The target was a ferredoxin from Pseudomonadota: MAYVVTDACIRCRYGECIEVCPQDAFREGPNFVVIDPHACANCALCEMVCPVQAIFPEQGLGDALRPFVALNASLARSWPRAVFRGPLPDADEWASKESKLAQLDAGTPEVRP

The starting antibody Fv, numbered sequentially along each chain, was: VH: QVQLQESGPGLVKPSETLSLTCTVSGFSDDVLGVHWVRQAPGKGLEWLGVIVDEEVQDYNTPFTSRLTISVDTSKNQFSLKLSSVTAADTAVYYCARIDLSNQQHWGQGTLVTVSS VL: EIVLTQSPDFQSVTPKEKVTITCRASQSVSDDLHWYQQKPDQSPKLLIKHASKLLSGIPSRFSGSGSGTDFTLTINSLEAEDAATYYCQQDSDDPITFGQGTKLEIK

All structures and binding effects here were computed, and would need experiments to confirm them.

Trial 1 made light D32L, D91L and D93G in the starting design, the initial reference. Light Asp32 had formed a salt bridge with target Arg11, light Asp91 a backbone hydrogen bond with Gln103, and light Asp93 had grazed Trp94 and Gln103. The variant's predicted engagement with the target faded sharply. No reliable pose emerged, so the lost salt bridge was only a suspect.

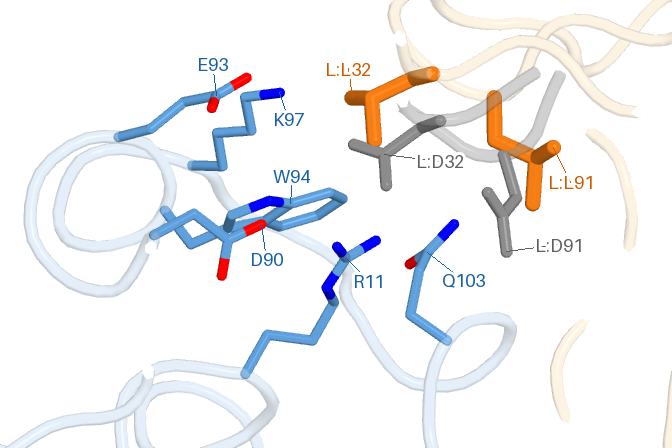
Light D32L and D91L are overlaid on the reference pose near target Arg11 and Gln103, with old side chains gray, new ones orange and target residues blue. These views use one predicted model apiece and draw its polar contacts as dashes; the description keeps to bonds found in a majority of the models.

Trial 2 combined heavy V31T, H35F and V56W. Both valines had rested on the target's helical patch around Leu71, and the histidine had brushed Ala102. The computed effect on binding was strongly unfavorable. The complex could not be modelled confidently; perhaps the larger aromatic groups crowded the interface.

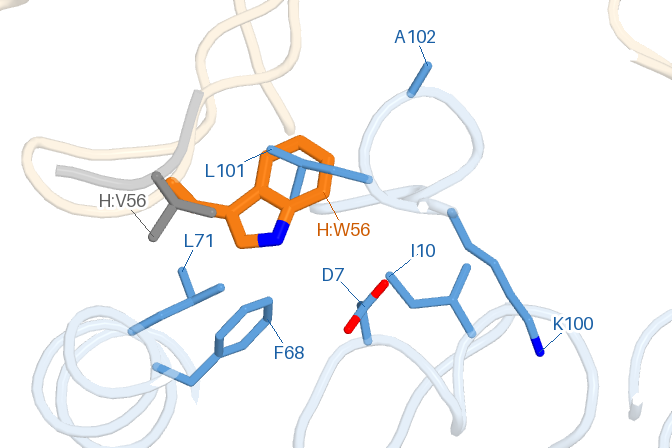
Heavy V56W is overlaid on the reference pose near target Phe68, Leu71 and Leu101.

Trial 3 tried heavy V56L alone, where valine had touched target Pro67, Phe68, Leu71 and Leu101. I'd call it a predicted winner for binding, and it became the reference. Leucine kept the first three contacts, although packing against target Leu101 and Ala102 thinned. A slightly longer aliphatic side chain probably fitted this nonpolar patch better.

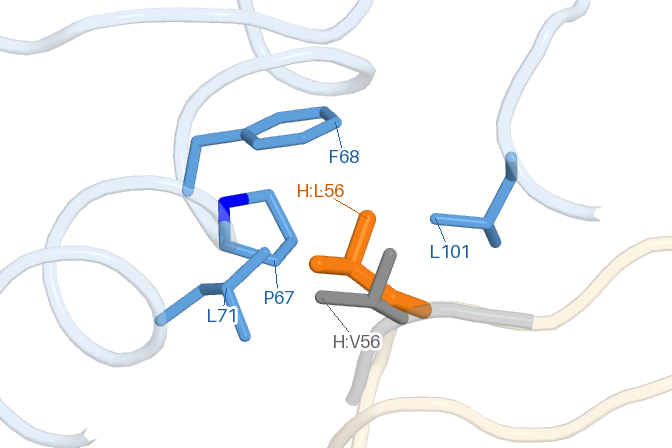
Heavy V56L is shown with target Pro67, Phe68, Leu71 and Leu101.

Trial 4 introduced heavy Q57T, D99P and L100E. Heavy Asp99 had hydrogen-bonded to the target's Gly107 backbone while pressing against like-charged Asp105; the glutamine and leucine had grazed Leu101 and Asp105, respectively. Modelled engagement intensified, and all three were kept. Heavy Glu100 gained a salt bridge to target Arg11 and a hydrogen bond to Asn31, while proline removed an acid beside Asp105. Better charge matching plausibly helped.

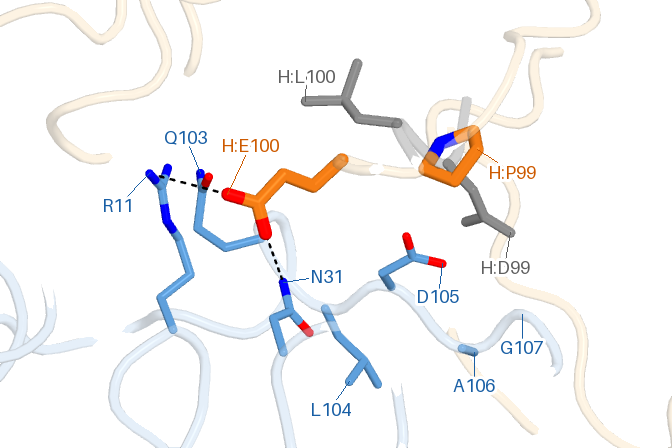
Heavy D99P and L100E appear with target Arg11, Asn31 and Asp105.

Trial 5 made heavy G33V, at a position without steady target contact. The predicted effect on binding was essentially null, so the reference stood. Valine only skimmed target Leu104 and Ala106, apparently too lightly to matter.

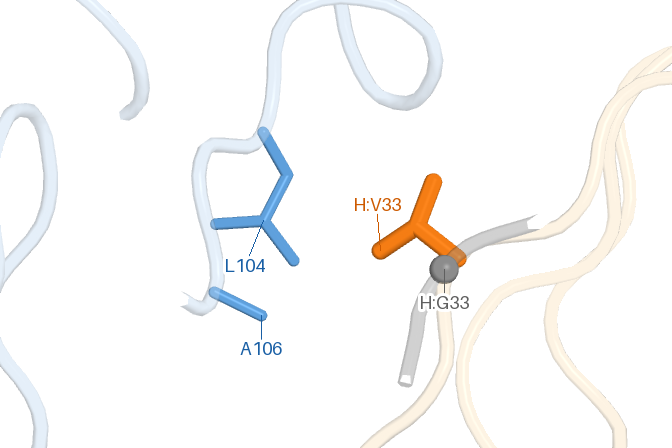
Heavy G33V is shown with target Leu104 and Ala106.

Trial 6 joined heavy V31G with light S92H and D94S. The valine had lain against target Leu71, Ser74 and Leu75, the serine had hydrogen-bonded to Lys97, and the aspartate had touched Ser99. I'd call this set a predicted loser by a wide margin. Histidine reached target Glu93 and Trp94, but the other two positions lost their packing, which may have outweighed that gain.

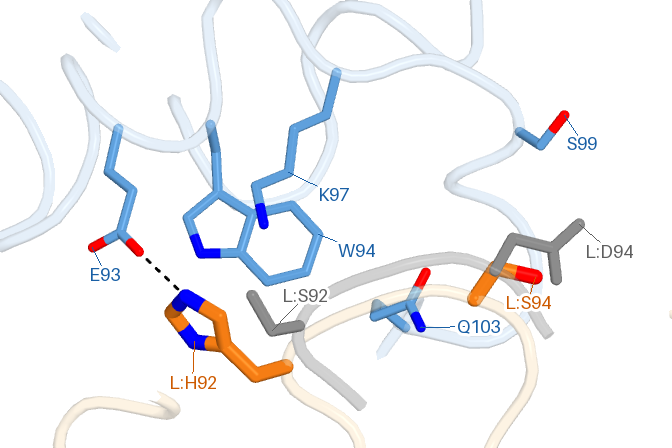
Light S92H and D94S appear with target Glu93, Trp94, Lys97 and Ser99.

Trial 7 tested heavy S101R with light V29K and D94K. Heavy Ser101 had hydrogen-bonded to target Asp105, light Asp94 had touched Ser99, and light Val29 had no steady partner. Predicted engagement faded. Arginine lost the bonds to target Asp105, suggesting that an opposite charge could not replace a well-placed hydroxyl, though either lysine could also have hurt.

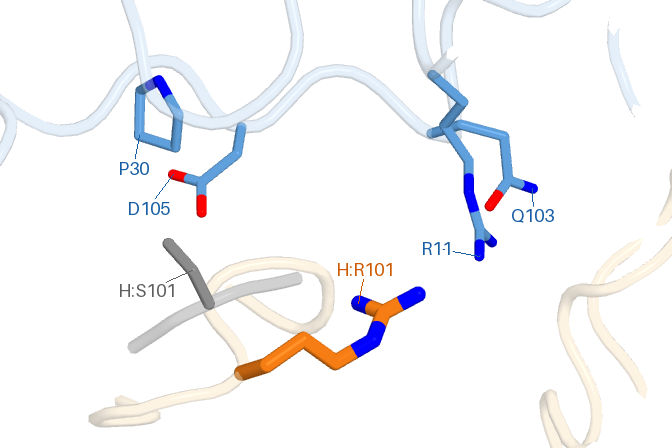
Heavy S101R is shown with target Pro30 and Asp105.

Trial 8 brought heavy N102E together with light D91T and S92H. The asparagine had grazed target Asp105, while the aspartate and serine had hydrogen-bonded to Gln103 and Lys97, respectively. The computed effect on binding was favorable, making this the reference. Heavy Glu102 bonded to the target's Thr108 backbone, light Thr91 added a backbone bond to Arg11, and light Asp94 gained a bond to Gln103. This wider polar network was a likely contributor.

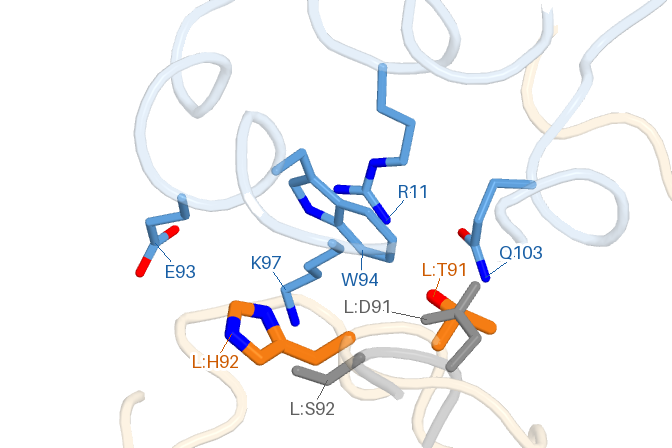
Light D91T and S92H appear with target Arg11, Lys97 and Gln103.

Trial 9 made heavy L32Q and Q103G plus light D94T. Only light Asp94 had held a steady contact, its hydrogen bond to target Gln103. I'd rate the trio a severe loser for predicted binding. That bond vanished, along with some heavy-chain packing on target Leu101 and Ala102. The heavy mutations might also have unsettled their loops.

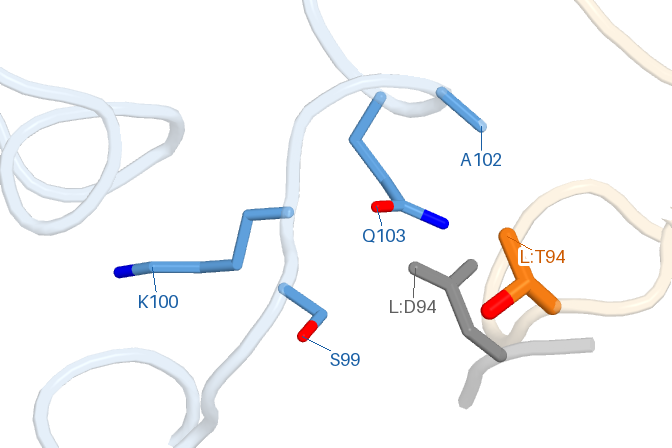
Light D94T is shown with target Ser99, Ala102 and Gln103.

Trial 10 isolated heavy P99T, where proline had only brushed target Asp105. The variant's modelled engagement weakened. Threonine gained a hydrogen bond to that aspartate, so the contacts did not explain the result. Proline's rigid ring may have held the loop in a useful shape.

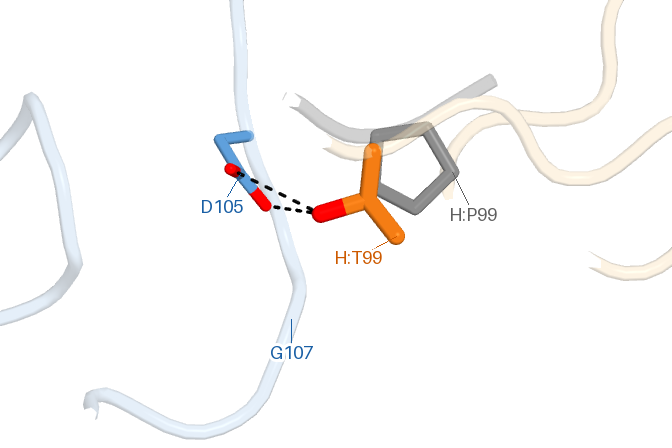
Heavy P99T appears with target Asp105 and Gly107.

Trial 11 tested light D93W, replacing an aspartate that had grazed target Trp94 and Lys97. The expected effect on binding was about null, and the mutation was dropped. Tryptophan merely skimmed target Lys97, apparently finding little surface to bury.

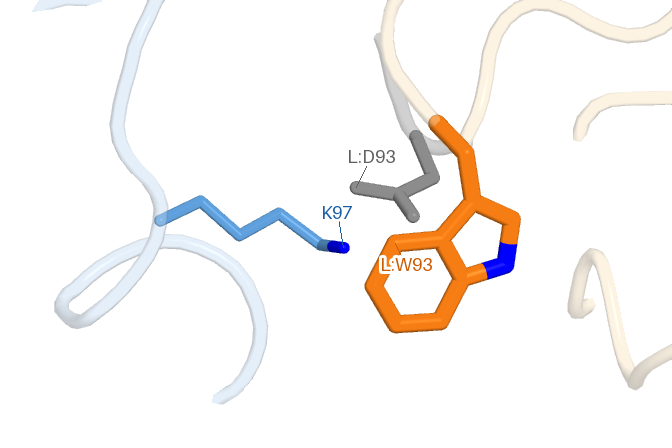
Light D93W is shown with target Lys97.

Trial 12 combined heavy D29V and S101T with light D94S. Heavy Asp29 had brushed target Thr108, heavy Ser101 had touched Pro30 and bonded to Asp105, and light Asp94 had bonded to Gln103. I'd call the combination a big predicted loser. The hydrogen bonds at both of the latter positions disappeared, as did the one to target Thr108, probably loosening both chains' hold.

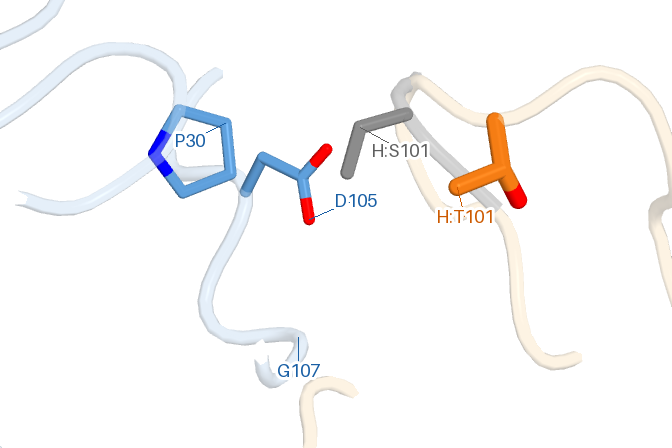
Heavy S101T appears with target Pro30, Asp105 and Gly107.

Trial 13 made heavy V52L and E55R with light D32I. The valine had nestled against target Leu71, Leu101 and Leu104, the glutamate had touched Pro67, and the aspartate had paired with Arg11. Predicted engagement fell steeply. Arginine still met target Pro67, but leucine missed Leu71 and isoleucine could not form the salt bridge; either loss could have mattered.

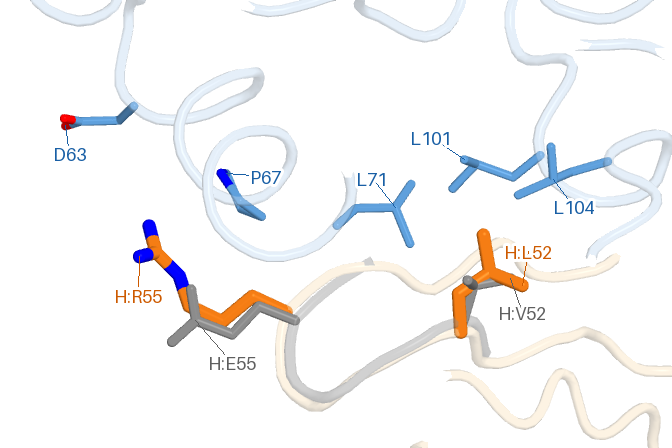
Heavy V52L and E55R are shown with target Pro67, Leu71, Leu101 and Leu104.

Trial 14 introduced heavy V31G, G33V and D58Q. The valine had covered target Leu71, Ser74 and Leu75, the glycine had no steady partner, and the aspartate had leaned on Leu101. The computed effect on binding was favorable, and all three entered the reference. Heavy Gln58 hydrogen-bonded to the target backbone at Ser99, Leu101 and Ala102, and heavy Gly31 made a backbone bond to Ser74. An amide can both donate and accept hydrogen bonds, making glutamine a plausible, though never isolated, contributor.

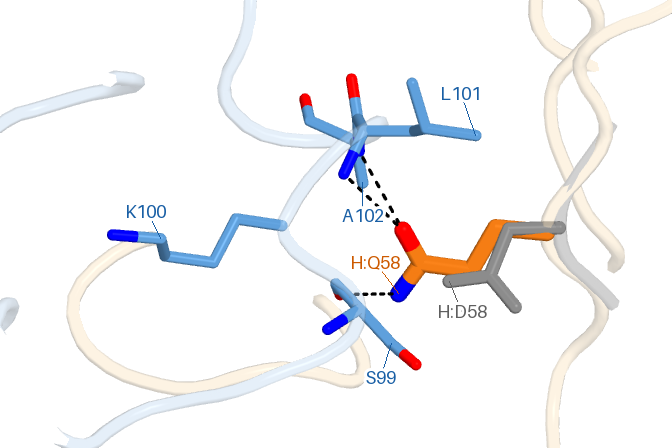
Heavy D58Q appears with target Ser99, Leu101 and Ala102.

Trial 15 tried heavy G31Q and S101T with light D32G. The old residues had bonded to target Ser74, Asp105 and Arg11, respectively. I'd judge this a major loser for predicted binding. Threonine kept serine's contacts this time, which pointed toward the other two positions, both now without steady target contact.

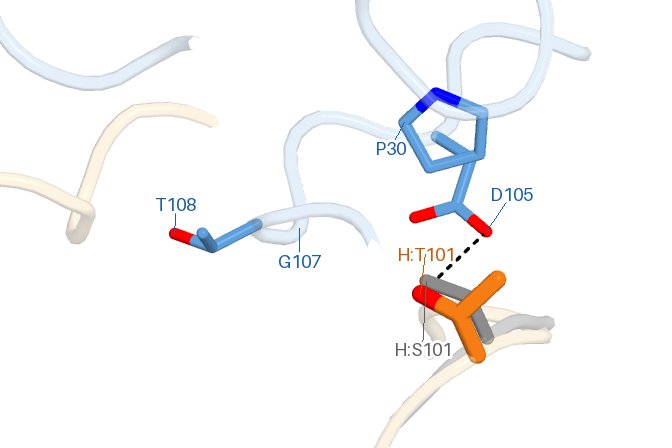
Heavy S101T is shown with target Pro30, Asp105 and Thr108.

The best design came from trial 14 and was predicted to bind far better than the start. It carried heavy V31G, G33V, V56L, Q57T, D58Q, D99P, L100E and N102E, with light D91T and S92H.

Its sequence was: VH: QVQLQESGPGLVKPSETLSLTCTVSGFSDDGLVVHWVRQAPGKGLEWLGVIVDEELTQYNTPFTSRLTISVDTSKNQFSLKLSSVTAADTAVYYCARIPESEQQHWGQGTLVTVSS VL: EIVLTQSPDFQSVTPKEKVTITCRASQSVSDDLHWYQQKPDQSPKLLIKHASKLLSGIPSRFSGSGSGTDFTLTINSLEAEDAATYYCQQTHDDPITFGQGTKLEIK

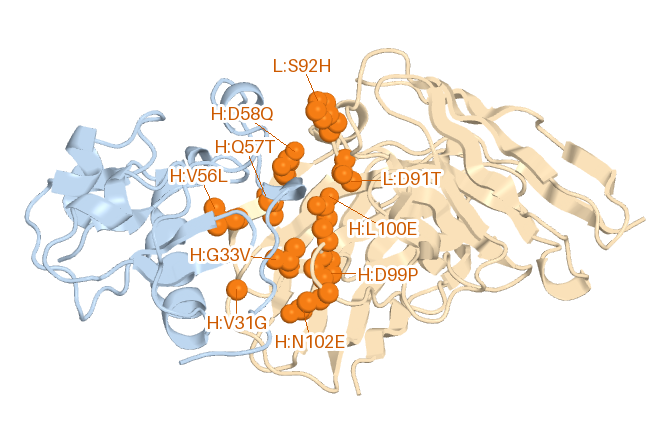
The final complex shows the target in pale blue and the binder in pale orange, with mutated side chains as orange spheres.

The predictions favored moderately sized aliphatic side chains, heavy Val52 and Leu56, against the target's nonpolar patch around Leu71 and Leu101, with heavy His35, Trp47 and Val50 covering Ala102. Around that core they favored hydrogen-bonding groups: an amide at heavy 58 and a glutamate at heavy 102 for the target backbone, and a small hydroxyl at heavy 101 for target Asp105. Proline suited heavy 99, while heavy Gly31 and Glu100 and light Thr91 and His92 made backbone bonds in the final model. Acids at heavy 30 and light 32, 93 and 94 met target Arg77, Arg11, Lys97 and Gln103, respectively, although light 93 tolerated tryptophan.

The predictions argued against replacing light Asp32, light Asp94 or heavy Ser101: every variant that did so fared worse, though each carried other mutations too. With the same caveat, they disfavored adding aromatic bulk at heavy 35 and 56. They also disfavored trading heavy Pro99 for threonine, even with an extra hydrogen bond in return.